# Substitutions in a minibinder against a YCII-related domain-containing protein

The target was the YCII-related domain-containing protein from Jiulongibacter sediminis.

Target sequence: MPQYVITAHDFKDKNALKRRTEARPDHLEKAKELKDKGNFVKSAALLDENQNMNGSVMLMDFESEEELQQWLKSEPYILQKVWDKVDIAEAKIATL

Starting binder: QKKRRTITTKEIFEDGRKELVRILEKATKNGKNNNISSKDVKKAIDLYAAVKYLAQSDPDFRKQFNDLDAAFRRFLRRRRRRRRRRR

In silico complex, binder last:
Amino acid sequence: MPQYVITAHDFKDKNALKRRTEARPDHLEKAKELKDKGNFVKSAALLDENQNMNGSVMLMDFESEEELQQWLKSEPYILQKVWDKVDIAEAKIATL
Amino acid sequence: QKKRRTITTKEIFEDGRKELVRILEKATKNGKNNNISSKDVKKAIDLYAAVKYLAQSDPDFRKQFNDLDAAFRRFLRRRRRRRRRRR
């Protein structure tokens, strides 16, 4: 089963943080939905030098590349223009 | 194959739009209504919602969306007419 590290980078305009703040409830709701389906493992917001959120790391578990792509098309941070781009890497997530 | 890559929000919009167009073309092959699977209908509805959302904040995406919006609305109307005629 492929697992993924998704590293997302926010837009850099002055309103990007505001859009992230406004979208965050929808983002967390989507993450909960994915967790219930077994697709979400963990995530973290990345911080800039001023302690403002400017990106995300998502540890995800999808059965296929197609499922990952369908998630991105429904991800609130994509839809509400928070994430400008995402880096996708296949990974093996350690269990503790 | 696709072990490591970068995808932009613009590329996600384009991929979703193209996929929706392909489904709508299936539904209207040769200018006539075709039945498509309920799975494809649901996918078209979900893609339309996503593409519409992305188009609301970007003039370039909005221009591309207007033609797609019209095509999707025609698809829904044709689907409702077909149901009424199944008596």

All structures and effects described here were computed from models of the interface, and none was measured.

## I7Q+S57L

Binder Ile7, in the strand, hydrogen-bonded through its backbone to target Val86 and rested against target Ile88. Binder Ser57, in the second helix, only grazed target Lys81.

Predicted affinity was essentially unchanged, so the starting design remained the parent. Gln7 kept the backbone pairing but traded the Ile88 contact for a hydrogen bond to target Gln69. Binder Leu57 and Tyr53 made new contacts with target Gln80, while binder Leu54 left target Leu79. These changes may have offset one another.

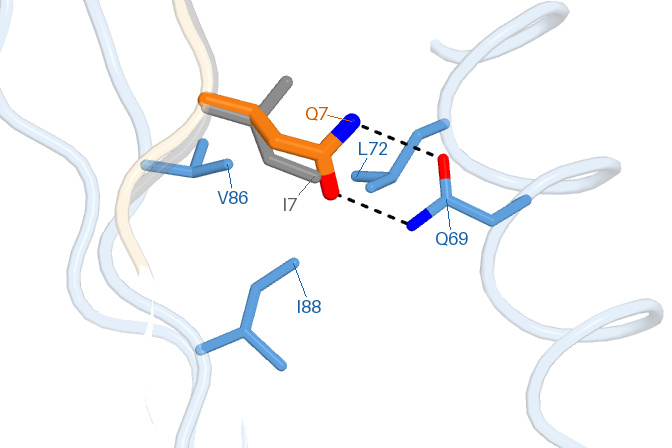
I7Q with target Gln69, Leu72, Val86 and Ile88, showing the old side chain in gray, the new one in orange and target residues in blue. Each close-up shows one of several predicted models, with close polar atoms joined by dashes; only those that persist from model to model count as bonds in the text.

## K3Y+R4W

Binder Lys3, in the loop before the strand, had a backbone hydrogen bond and a salt bridge to target Glu90. Its neighbor Arg4 hardly reached target Ile88 and Ala89.

The calculation showed no real preference, and the parent was kept. Tyr3 retained the backbone bond and lay against Glu90, Trp4 covered target Asp87 and Ala89, and binder Phe13 met target Ile78 and Leu79. The added packing perhaps just compensated for the lost salt bridge.

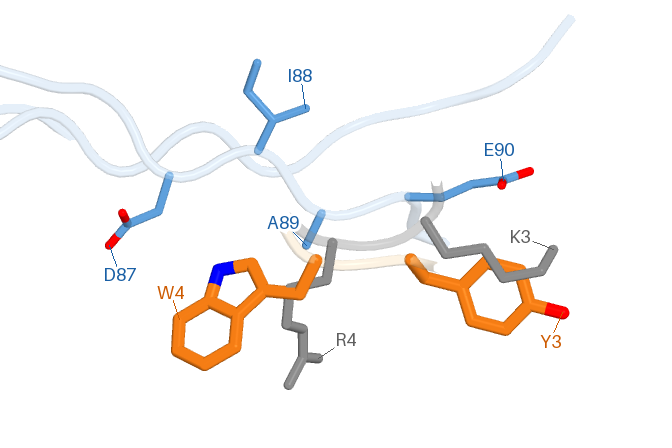
K3Y+R4W with target Asp87, Ile88, Ala89 and Glu90.

## R5Y+Q56K

In the binder strand, Arg5 formed a salt bridge with target Glu65 and both packed and backbone-paired with target Ile88. Binder Gln56, in the second helix, had no lasting target contact.

Predicted affinity rose, and this variant became the parent. Tyr5 preserved the Ile88 interactions, leaned on Glu65 and hydrogen-bonded to target Glu65 and Gln69, although binder Ile7 lost its Ile88 packing. A ring tipped with a hydroxyl plausibly suited this partly polar, partly nonpolar patch. Lys56 made no lasting contact, so Tyr5 was the likelier contributor, but neither substitution was tested alone.

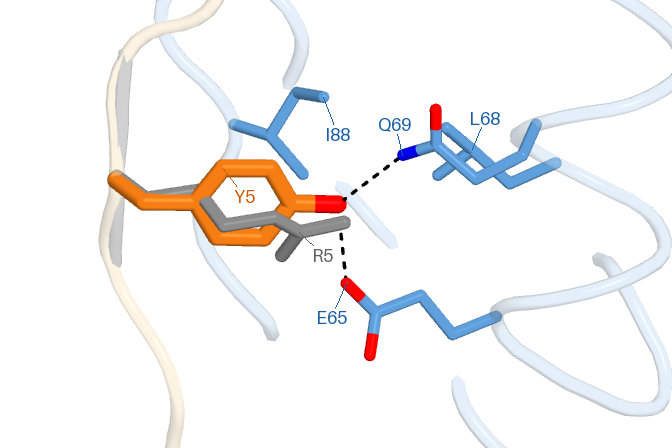
R5Y with target Glu65, Leu68, Gln69 and Ile88.

## G16A

Gly16, in the binder's first helix, made only glancing contact with target Lys73.

Alanine was predicted to improve binding and was carried forward. Its methyl group sat against Lys73, whose long aliphatic stem offers a packing surface. Alanine also favors helices more than glycine does, which may have helped.

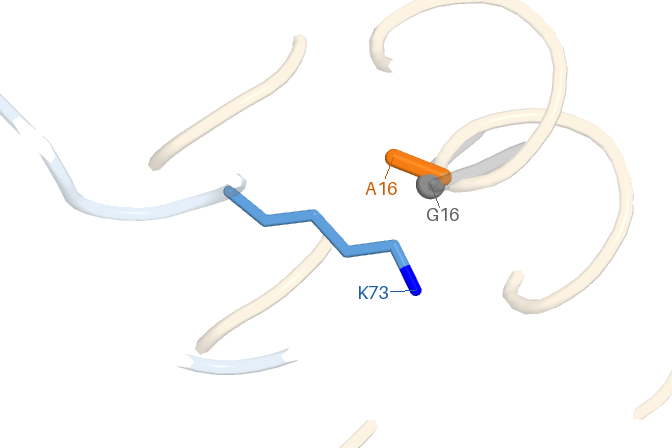
G16A with target Lys73.

## I7L

In this parent, binder Ile7 retained only its backbone pairing with target Val86.

With leucine, predicted affinity stayed about level, and the substitution was not adopted. Leu7 held the pairing and restored packing against target Ile88, but that contact apparently added little here.

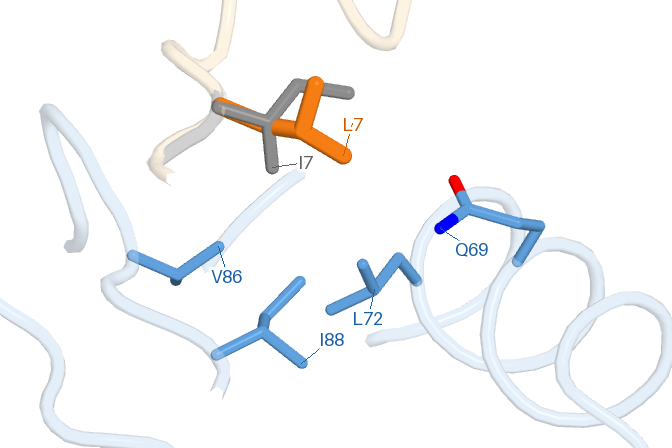
I7L with target Gln69, Leu72, Val86 and Ile88.

## D46N

Asp46, in the binder's second helix, had no persistent contact with the target.

The substitution brought no clear predicted gain or loss, leaving the parent in place. Asn46 did not engage the target either, which probably explained why removing the charge mattered so little.

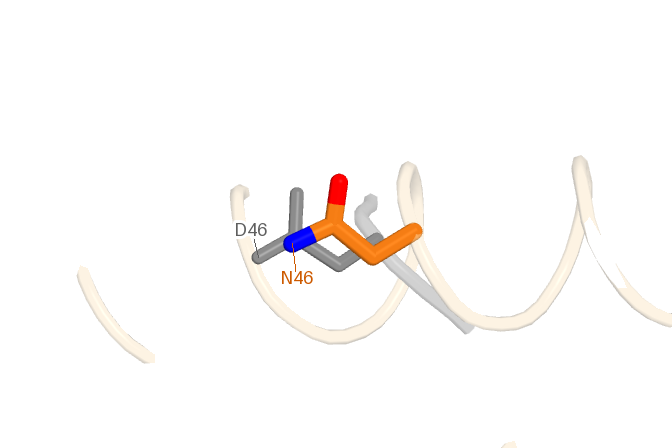
D46N, with no target residue near enough to be drawn.

## K3F+I12T

Binder Lys3 lay against target Glu90 and shared a backbone hydrogen bond with it. Binder Ile12, in the first helix, nestled among target Leu72, Lys73 and Ile78.

Predicted affinity fell sharply, and the variant was dropped. The binder could not be placed reliably on the target, so no new contacts could be read. Putting a smaller, polar threonine into a largely nonpolar site was a plausible cause, especially as position 3 had tolerated tyrosine, but the substitutions were not separated.

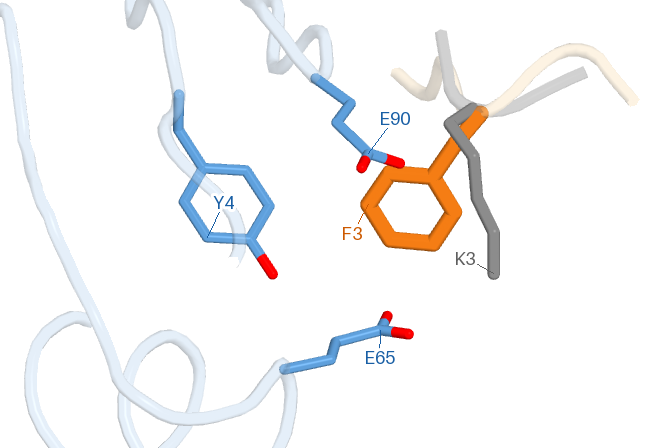
K3F with target Tyr4, Glu65 and Glu90.

## Y53W

Tyr53, in the binder's second helix, rested on target Leu79 and Gln80.

Tryptophan left predicted affinity much as it was, so tyrosine stayed. Trp53 touched the same residues, suggesting that the larger ring fitted but found nothing more to grip.

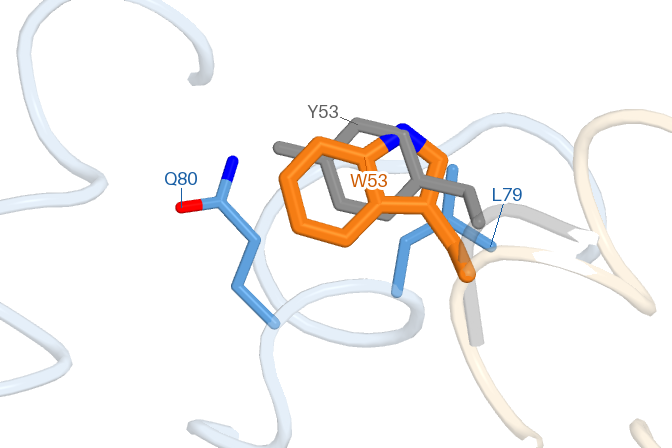
Y53W with target Leu79 and Gln80.

## D46N+L47N

Binder Asp46 still lacked a stable target partner, and the adjacent Leu47 only brushed target Lys73.

The pair was favored by the calculation and became the parent. Asn46 now hydrogen-bonded to the backbone and side chain of target Gln70, while Asn47 only skimmed Gln70 and Lys73. Binder Lys39 gained a salt bridge to target Glu66, and binder Phe13 picked up target Leu79 as binder Leu54 lost it.

Because D46N alone had been neutral in the same parent, L47N appeared necessary, perhaps by letting the helix settle differently. Whether it would have sufficed alone was not tested.

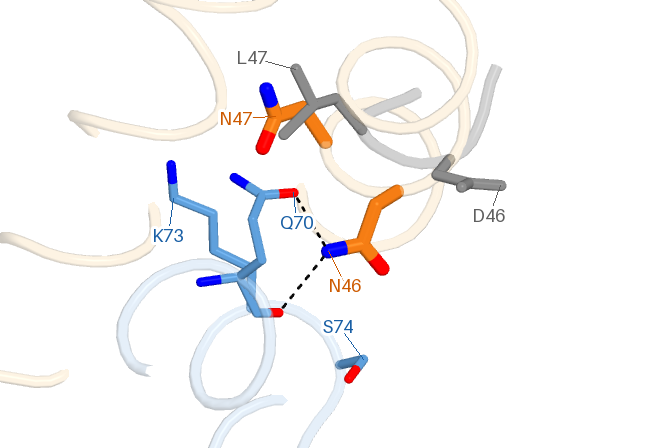
D46N+L47N with target Gln70, Lys73 and Ser74.

## I7L with Asn46 and Asn47 present

The substitution I7L was made again in the updated parent, where binder Ile7 still had just its backbone bond to target Val86.

Predicted affinity increased, and Leu7 was kept. It maintained the backbone bond and packed against target Ile88, just as in the earlier, neutral variant. The contacts therefore did not explain the difference, and the value of leucine may have depended on the surrounding sequence.

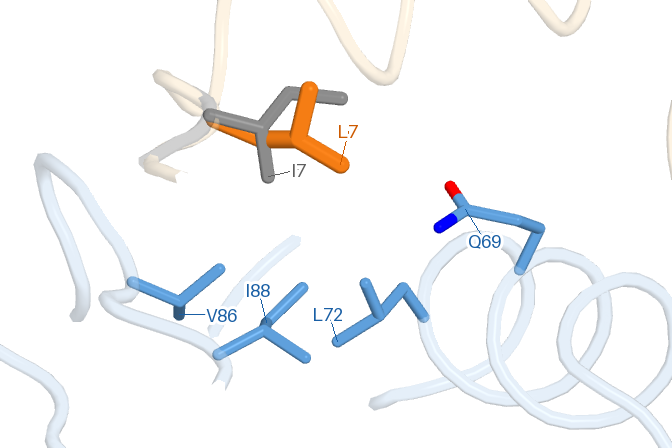
I7L with target Gln69, Leu72, Val86 and Ile88.

## R4M+N46G

Binder Arg4 lay against target Ala89, while binder Asn46 supplied the hydrogen bonds to target Gln70.

This combination was predicted to impair binding and was discarded. Met4 preserved the Ala89 contact, but Gly46 lost the Gln70 bonds and scarcely reached target Lys73. Binder Ala50 also lost its packing against Lys73. Removing the amide and loosening the helix with glycine seemed the likelier cause, though a cost from R4M could not be excluded.

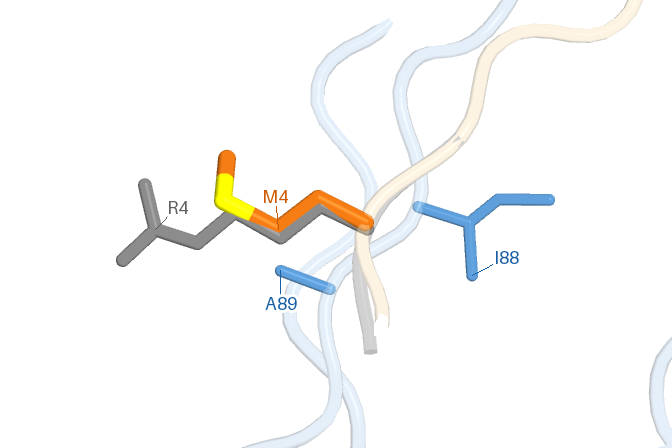
R4M with target Ile88 and Ala89.

## K3R

Binder Lys3 held target Glu90 through a backbone hydrogen bond and a salt bridge.

Predicted affinity barely moved, and lysine was retained. Arg3 kept the backbone bond but, despite its positive charge, did not form the salt bridge. That ion pair probably contributed little.

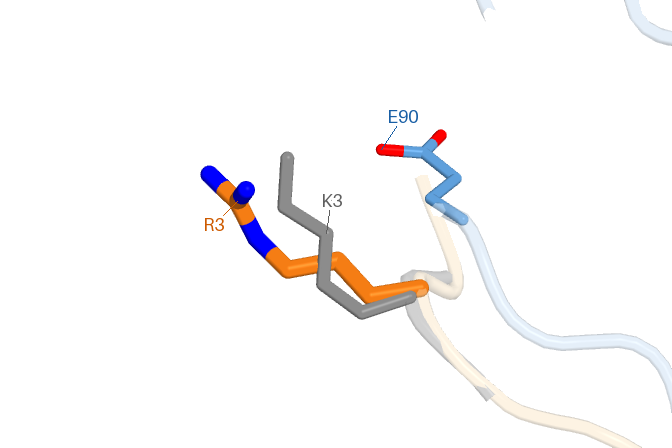
K3R with target Glu90.

## Y53A

The ring of binder Tyr53 sat against target Leu79 in this parent.

Trimming it to alanine gave a predicted loss, so the parent stood. Ala53 still touched Leu79, but presumably buried much less of it than tyrosine or tryptophan could. Binder Ser57 also lost its hydrogen bond to target Lys81. A new salt bridge from binder Asp58 to Lys81 and a hydrogen bond from binder Asn47 to target Lys73 evidently did not compensate.

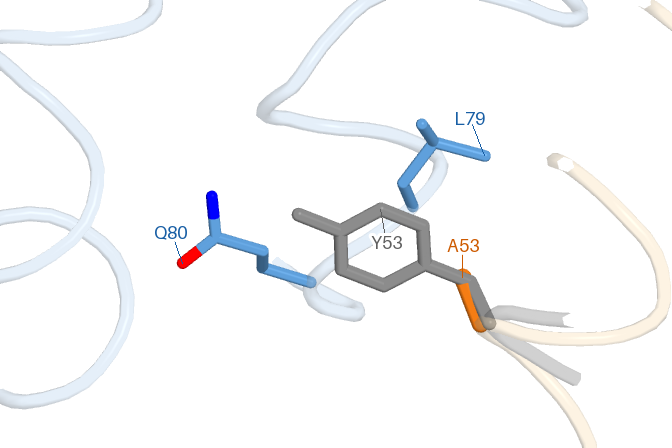
Y53A with target Leu79 and Gln80.

## T6H+I12L

Thr6, in the binder strand, leaned on target Lys85 and hydrogen-bonded to target Asp87. Binder Ile12 occupied the patch formed by target Leu72, Lys73 and Ile78.

The calculation strongly disfavored this variant, and it was set aside. No dependable bound arrangement emerged, leaving the cause uncertain. Both variants that replaced Ile12 had suffered large predicted losses, hinting that its exact shape mattered, but losing the Thr6 interactions could also have been responsible.

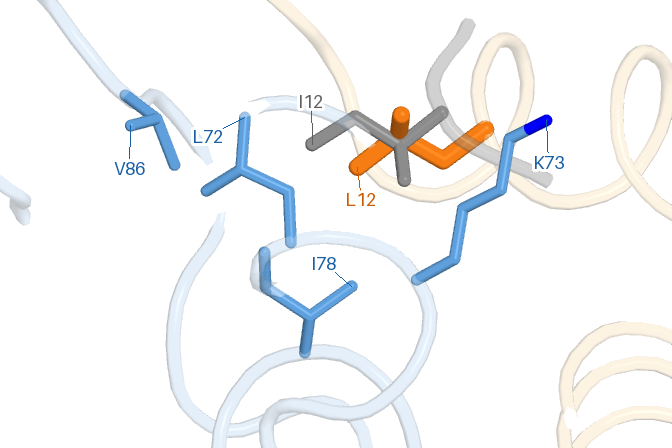
I12L with target Leu72, Lys73, Ile78 and Val86.

## T9R

Thr9, in the binder's first helix, touched target Ile78 and hydrogen-bonded to the backbones of target Trp83 and Asp84.

Predicted affinity decreased, and threonine stayed. Arg9 kept the Asp84 bond, contacted target Phe11, Ile78 and Lys81, and bonded to the backbones of target Ile78 and Leu79 instead of Trp83. Binder Leu54 replaced binder Phe13 against Leu79, while binder Asn46 lost its bond to the target Gln70 backbone and binder Ser57 its bond to Lys81. The long side chain seemed to win local contacts by disturbing the wider fit.

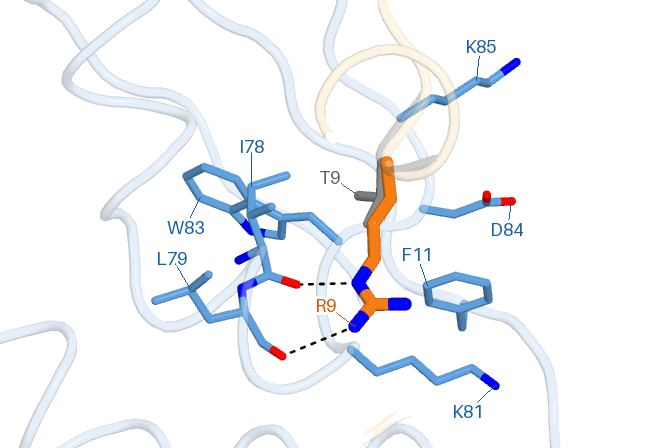
T9R with target Phe11, Ile78, Leu79, Lys81, Trp83, Asp84 and Lys85.

## F13V

Phe13, also in the binder's first helix, packed against target Leu79.

Valine lowered predicted affinity and was not kept. Val13 lost Leu79 and made only marginal contact with target Ile78. Although hydrophobic, it was probably too short to span the gap.

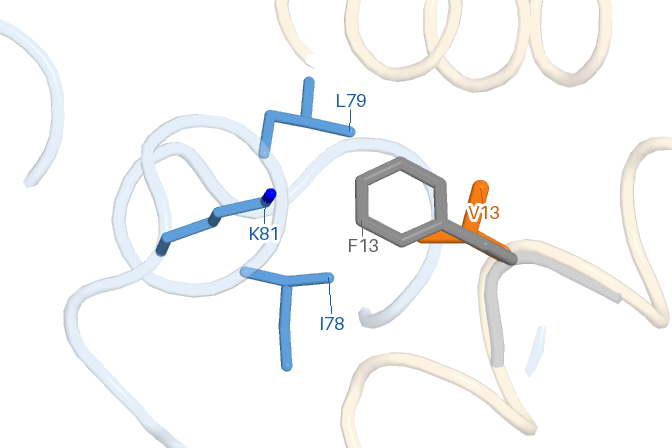
F13V with target Ile78, Leu79 and Lys81.

## The resulting design

The best design carried R5Y+I7L+G16A+D46N+L47N+Q56K. It showed a large predicted gain over the start, and its interface was modelled with confidence.

Final binder: QKKRYTLTTKEIFEDARKELVRILEKATKNGKNNNISSKDVKKAINNYAAVKYLAKSDPDFRKQFNDLDAAFRRFLRRRRRRRRRRR

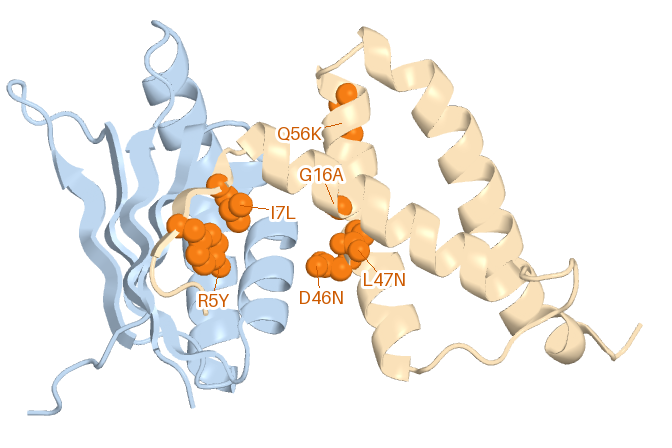
The whole final complex, with the target in pale blue, the binder in pale orange and side chains that differ from the start as orange spheres.

## What this target wants from a binder

The predictions favored a binder whose positions 3, 5, 7 and 9 paired through the backbone with target Glu90, Ile88, Val86 and Asp84. Along that stretch, they preferred tyrosine at 5 (tested only alongside Q56K), leucine at 7 once Asn46 and Asn47 were present, and compact threonine over arginine at 9. Position 3 did not appear to need its salt bridge.

In the binder helices, the calculations favored nonpolar cover for the target: Ile12 against Leu72, Lys73 and Ile78, alanine at 16 against Lys73, and large aromatics at 13 and 53 against Leu79. Near target Gln70 they preferred neutral amides, with binder Asn46 forming hydrogen bonds when accompanied by Asn47.

The predictions argued against shrinking binder positions 13 or 53, placing arginine at 9 and, less certainly, using glycine at 46. Replacing Ile12 called for the most caution, although that evidence came only from paired substitutions, one of which also removed Thr6.